Client: Which surface does this nanobody cover on its target, the type II toxin-antitoxin system VapC family toxin from Synechococcus elongatus?

The target sequence is: MIQLLIDTHILVWYLQADHHLDAKTAELLEDTRYDLNVSIVSIWEMAIKSGLGKLSLTIEFKDLKDLLGRLSIAVLPVEFEDIHEYLNLPFFNDHRDPFDRMLIAQSMRRSLRIVSNDSSFDLYNVDRIWI

The starting nanobody is: QVQLVESGGGLVQAGGSLRLSCAASGLSSEDSSRGWFRQAPGKEREFVAAISIVGRTYYADSVKGRFTISRDNSKNTQYLQMNSLKPEDTAVYYCAARLGRPRGPLFEFDYWGQGTQVTVSS

Here is the predicted structure of the unmutated complex.
């Protein structure tokens, strides 16, 4: 089974049936031959942005855990080894987004392929999927 | 016991419209994805449309723009609105369902109805 890590914005688009997520990428995420994962830090990022009024969720945040379960999307904890990988990530172009850096670290440490439209991830040794 | 029962099939002239319905029982509406497939005589069953538990819709290229899948969770029922019908759309249409996401290679389903005939005359 190929293990996928879903970027925060991709997860939001998928859950809300947002047309910003291209149909081919959505079909990939519907294919149960792939194991879908999201990082707990993406959930935290969603909570922060929603509380600041920077993200408008159509679902109640309290229902998110059950929805992820119904979709068979696993929530990955942050482990010490992920943090160690994070510490060793180089900085490019003064980029400091801790959420993206943790996703990169978890992708590298756990050998996950990342689903994201952000080409800046290609600066790192990650396997990025965007169709 | 999961049961899916199609209705609304029949004979229609080319260019016409039909609406198919599929009532489900024994399966949670909110927790299941739904699909429509069709099988013409002498051909393999082919994907037509699907709708996920979050409401995202998917269509085969041959029906895109002409067919619309929808669902009513309160009635545990899915629909296929078929417009601008062509003789090539003649087939037995099957509704399908699965708990959670559809399965690969694309839109595999676990539960199936017995089918309803749609015949489009020229």
């Amino acid at each position: 089974m190929i293990q996928l890590l879903i970027d925060t914005h991709i997860l939001v688009w998928y859950l809300q049936a947002d047309h910003h997520l291209d149909a081919k990428t959505a079909e990939l995420l519907e294919d149960t031959r792939y194991d879908l994962n999201v990082s707990i830090v993406s959930i935290w990022e969603m909570a922060i942005k929603s509380g600041l009024g920077k993200l408008s969720l159509t679902i109640e945040f309290k229902d998110l855990k059950d929805l992820l379960g119904r979709l068979s999307i696993a929530v990955l904890p942050v482990e010490f080894e992920d943090i160690h990988e994070y510490l060793n990530l180089p900085f490019f172009n003064d980029h400091r987004d801790p959420f993206d850096r943790m996703l990169i670290a978890q992708s590298m440490r756990r050998s996950l392929r990342i689903v994201s439209n952000d080409s800046s991830f290609d600066l790192y040794n990650v396997d990025r999927i965007w169709i | 016991q999961v049961q899916l029962v199609e209705s609304g099939g029949g004979l229609v002239q080319a260019g016409g419209s039909l609406r198919l319905s599929c009532a489900a029982s024994g399966l949670s509406s909110e927790d299941s994805s739904r699909g429509w497939f069709r099988q013409a005589p002498g051909k393999e069953r082919e994907f037509v449309a699907a709708i996920s538990i979050v409401g995202r819709t998917y269509y085969a290229d041959s029906v895109k723009g002409r067919f619309t899948i929808s669902r009513d969770n309160s009635k545990n029922t899915q629909y296929l609105q078929m417009n601008s019908l062509k003789p090539e759309d003649t087939a037995v249409y099957y509704c399908a369902a699965r708990l959670g996401r559809p399965r690969g290679p694309l839109f595999e389903f676990d539960y199936w109805g017995q089918g309803t005939q749609v015949t489009v005359s020229s």

Consultant: It covers a patch of helices and neighbouring loops, where leucines lie among charged side chains and accessible backbone groups. On the target, CDR1 meets R70, CDR2 reaches from L67 and L71 across to the stretch between W13 and E30, and CDR3 lies mainly along L29 to R33. Numbering runs sequentially along each chain, without an antibody scheme. All structures and changes in binding here are predictions, not measurements.

Client: What does Y58F in CDR2 do?

Consultant: It is predicted to be damaging. The binder's Y58 rests against target A26, E27 and E30 and hydrogen-bonds to that glutamate, E30. Phenylalanine keeps the ring but lacks the hydroxyl, which suggests that the hydroxyl matters. The edited binder cannot be placed reliably, so its contacts are unknown.

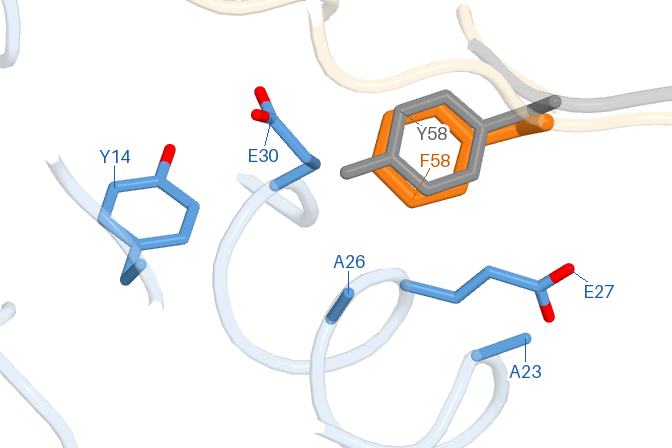
Y58F is shown near target Y14, A23, A26, E27 and E30, with the old side chain gray, the new one orange and target residues blue. Dashes in these pictures mark polar contacts in a single prediction; the description keeps to bonds found in a majority of the models.

Client: And R56L, in the same loop?

Consultant: That edit is predicted to be tolerated, with no clear gain, so the start remains the baseline. Arginine hydrogen-bonds to the target backbone at W13, D18 and L21 and lies against A17, L21 and A26. Leucine touches only target Y14 and A17. Nonpolar contact may make up for the lost bonds.

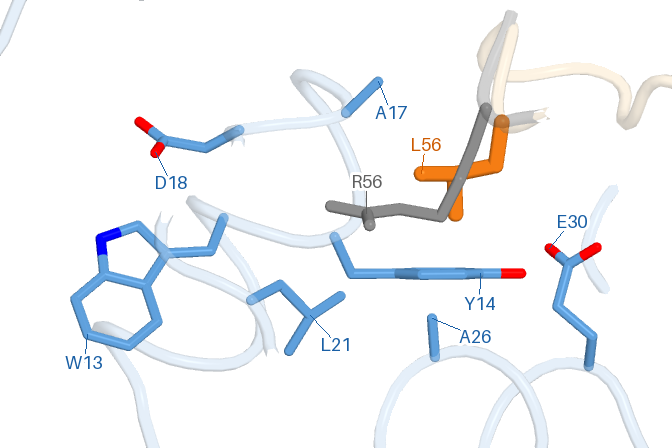
R56L is shown with target W13, Y14, A17, D18, L21 and A26.

Client: How about Y58H?

Consultant: Predicted affinity decreases. Histidine can form hydrogen bonds, but it is shorter than tyrosine and may be unable to cover target A26 and E27 while bonding to E30. No dependable model of this complex emerges, so that is only an inference.

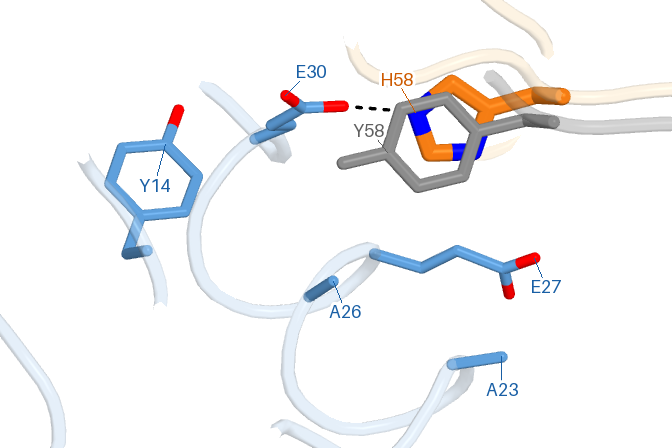
Y58H is shown beside target A23, A26, E27 and E30.

Client: What happens with G104S in CDR3?

Consultant: This design is a better predicted binder and becomes the baseline. Glycine only grazes target D31, T32 and R33. Serine sits against target E27 and E30, hydrogen-bonds to the backbone of E27 and pairs its own backbone with that of E30. A small polar side chain plausibly anchors the loop while limiting its flexibility.

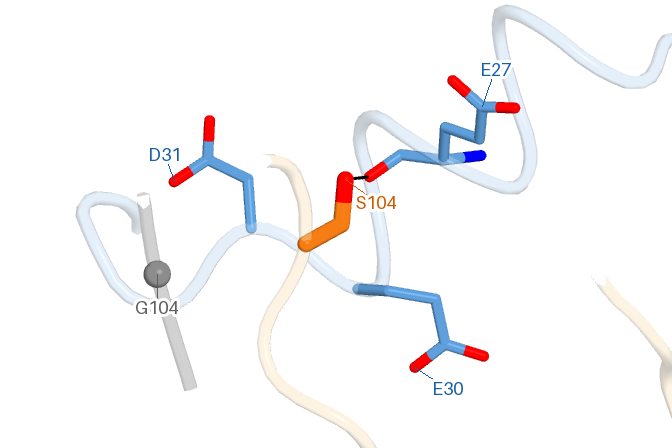
G104S is shown with target E27, E30 and D31, with the old binder laid onto the new pose.

Client: With S104 in place, how does Y58F fare?

Consultant: It is predicted to be severely damaging. The edit again removes the hydroxyl that bonds to target E30, and again the binder's placement is too uncertain to describe. The new serine apparently cannot compensate.

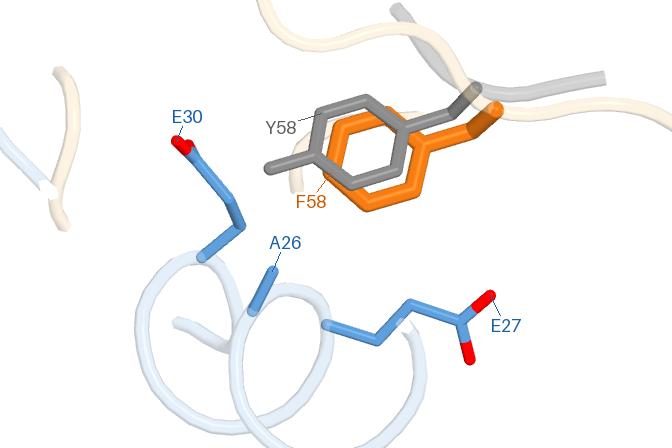
Y58F is shown against target A26, E27 and E30.

Client: What about R56W?

Consultant: Predicted affinity increases greatly, and W56 joins S104 in the baseline. Before the edit, arginine touches target A17, L21 and A26 and bonds to the backbone of D18. Tryptophan keeps that packing, extends it to target Y14, D18 and H19, and bonds to the backbone of Y14. Its broad ring and NH group probably provide coverage and a hydrogen bond that leucine cannot. Elsewhere, binder V54 reaches target Y14, binder F107 reaches target E27, and binder S104 bonds to the backbone of target D31.

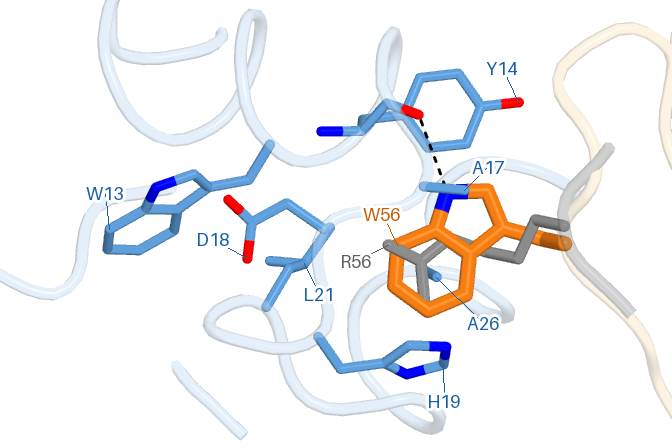
R56W is shown among target Y14, A17, D18, H19, L21 and A26.

Client: And Y58F on the baseline carrying W56 and S104?

Consultant: It is a poorer predicted binder. This time the contacts can be compared: phenylalanine still lies against target A26, E27 and E30, but tyrosine's hydrogen bonds to E30 and the A26 backbone are gone. Binder F107 also leaves target E27. Since the ring's contacts survive, the missing hydroxyl is the likeliest cause.

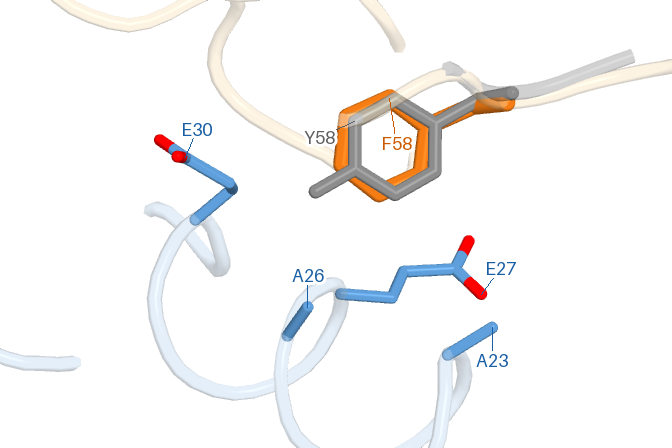
Y58F is shown with target A23, A26, E27 and E30.

Client: What does P102L in CDR3 do?

Consultant: Predicted affinity is essentially unchanged, and the baseline keeps proline. Both residues touch target E30, and leucine adds a hydrogen bond to it through its own backbone. Binder S104 gains a bond to that residue's backbone but loses packing with target E27, while binder Y58 loses its bond to target E30. The gains and losses may cancel.

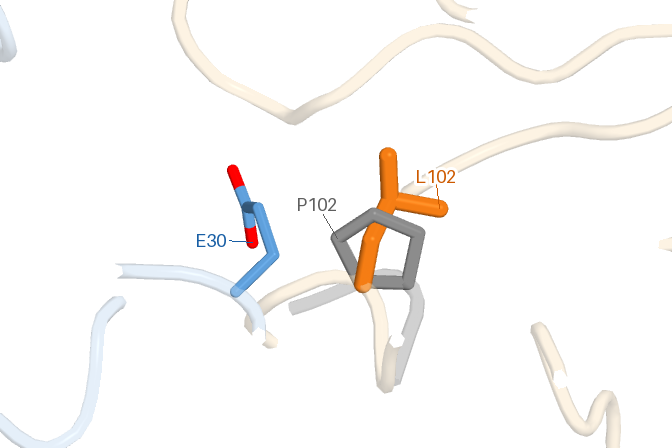
P102L is shown next to target E30.

Client: And E30S, at the binder's own E30 in CDR1?

Consultant: It is predicted to be tolerated, but brings no benefit and is not carried forward. The glutamate bonds to target R70 through its backbone, whereas serine hardly reaches R70. Neither that bond nor the acidic side chain seems essential.

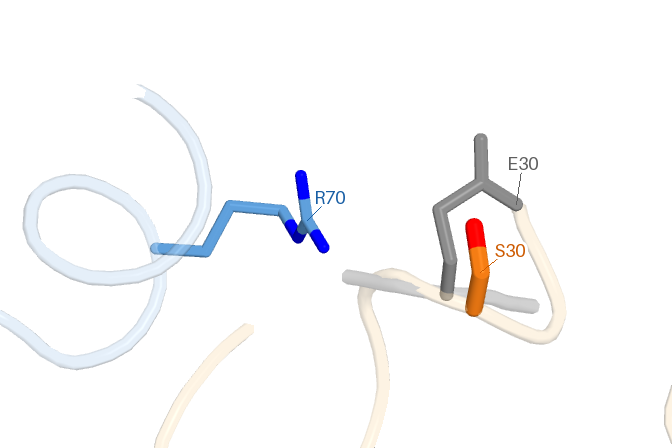
The binder edit E30S is shown beside target R70.

Client: How does R101S in CDR3 turn out?

Consultant: Predicted affinity decreases. Arginine lies against target L36 and L71 and hydrogen-bonds to the L71 backbone. Serine loses all of this and merely brushes target E30. It is probably too short to reach the leucines.

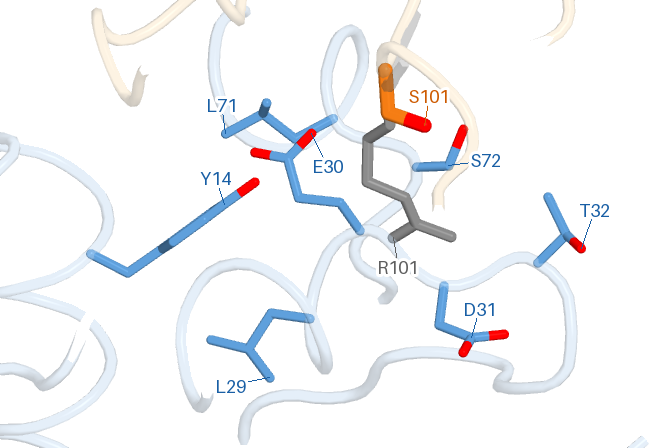
R101S is shown with target L29, E30, D31, T32, L71 and S72.

Client: What about V54L in CDR2?

Consultant: That design is a far poorer predicted binder. Valine nestles against target Y14, L15 and L67. Leucine keeps those neighbours and adds L71, but binder W56 loses target D18 and H19, and binder S104 loses its bond to the target E27 backbone. The extra bulk may shift the binder enough to disturb more valuable contacts.

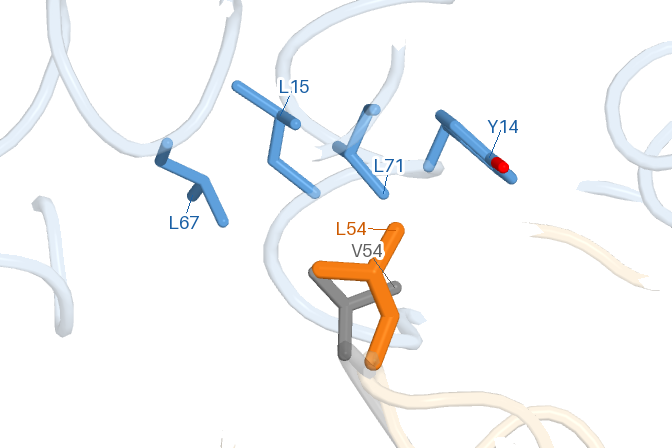
V54L is shown among target Y14, L15, L67 and L71.

Client: And R101L?

Consultant: Predicted affinity decreases sharply. Leucine settles against target E30 and T32, giving up arginine's contacts with L36 and L71, including the backbone bond. Binder V54 also loses target L67, and binder Y58 loses target A26, despite some new contacts elsewhere. Together with the serine result, this suggests that the position needs both length and a hydrogen-bonding tip.

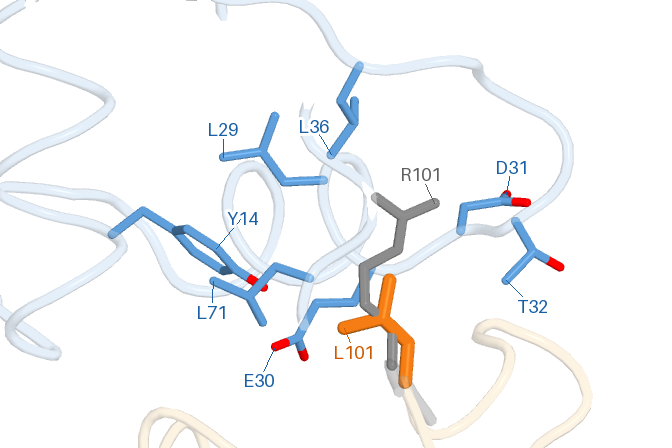
R101L is shown with target L29, E30, T32, L36 and L71.

Client: What does S104H do?

Consultant: It is predicted to be damaging. Histidine retains serine's packing with target E27 and E30 and the backbone pairing with E30. It trades the bonds to the target backbone at E27 and D31 for a bond to the E27 side chain and backbone pairing with T32, and binder F107 loses target E27. Serine may simply fit better, but the contacts do not clearly explain the result.

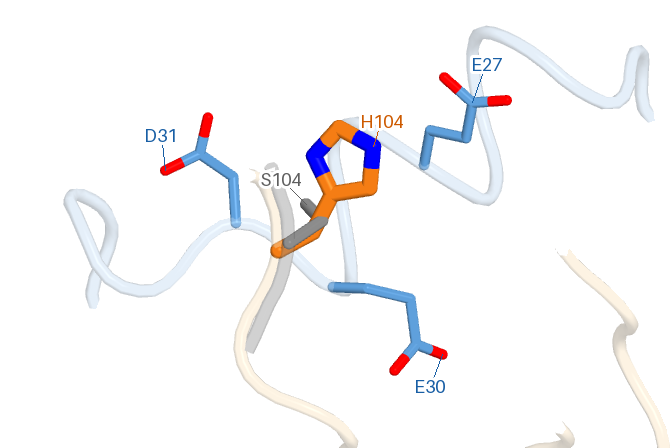
S104H is shown beside target E27, E30 and D31.

Client: How about Y58V?

Consultant: The result is a much poorer predicted binder. Valine scarcely meets target E27 and loses tyrosine's packing and hydrogen bonds at A26 and E30. Binder P102 also parts from target E30, and binder S104 from target E27. The penalty exceeds that of phenylalanine on the same baseline, suggesting that the ring matters as well as the hydroxyl.

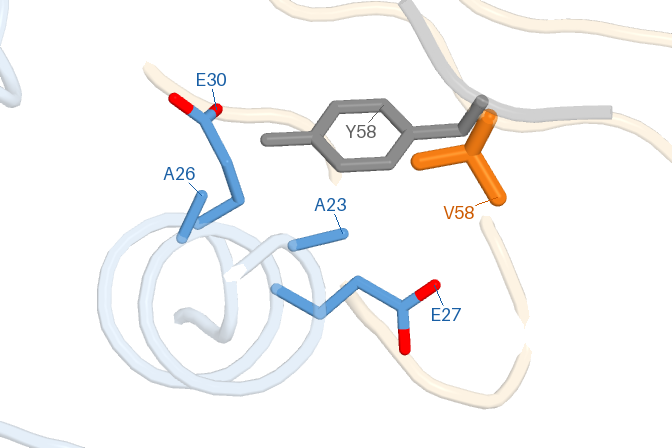
Y58V is shown with target A23, A26, E27 and E30.

Client: And R103S in CDR3?

Consultant: It is predicted to be advantageous and enters the baseline. Arginine only leans against target T32. Serine hydrogen-bonds to T32 and pairs its backbone with that of target E30, which binder R101 now also touches. The smaller side chain probably lets the loop settle closer.

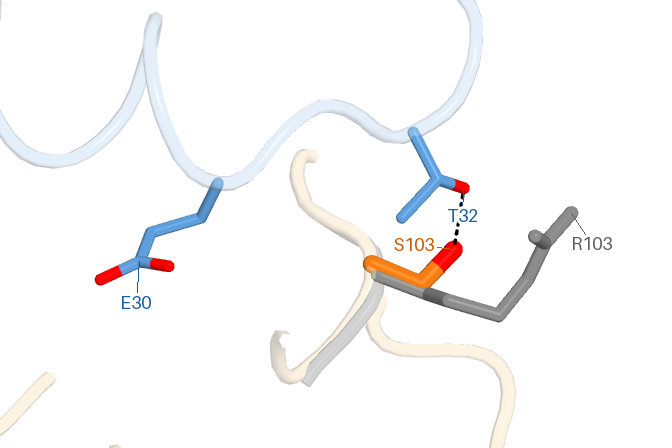
R103S is shown next to target E30 and T32.

Client: Which design is best overall?

Consultant: The one combining R56W, R103S and G104S. It is a far better predicted binder than the start, and its interface is modelled with confidence.

Its sequence is: QVQLVESGGGLVQAGGSLRLSCAASGLSSEDSSRGWFRQAPGKEREFVAAISIVGWTYYADSVKGRFTISRDNSKNTQYLQMNSLKPEDTAVYYCAARLGRPSSPLFEFDYWGQGTQVTVSS

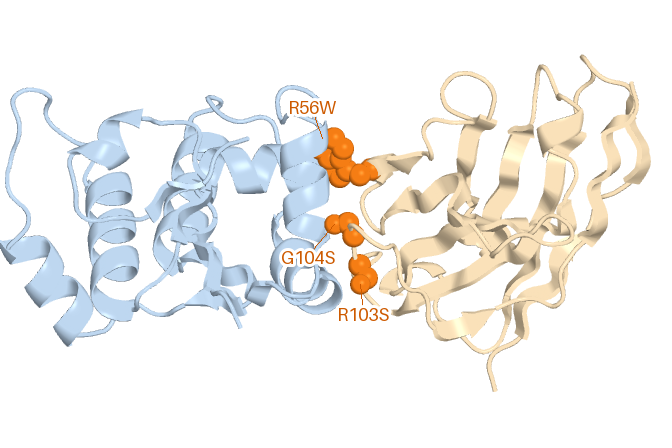
The whole final complex is shown with the target pale blue, the binder pale orange and the side chains of R56W, R103S and G104S as orange spheres.

Client: So what does this target want from a binder?

Consultant: In CDR2, the predictions favor tryptophan at 56, spread over the target from Y14 to A26, and tyrosine at 58, whose ring and hydroxyl engage the target helix at A26, E27 and E30. At binder position 54 they prefer compact valine against target Y14, L15 and L67.

In CDR3, they favor arginine at 101, reaching target L36 and L71, and small polar serines at 103 and 104, which hydrogen-bond along the target from E27 to T32, largely to its backbone. Binder positions 30 and 102 each accept the one substitute tried. Binder D31 forms a salt bridge with target R70, and binder I53 touches target R70 and L71, but no edit tests their importance.

The predictions argue against removing the hydroxyl or ring at binder position 58, shortening 101 to serine or leucine, and enlarging 54 to leucine or 104 to histidine.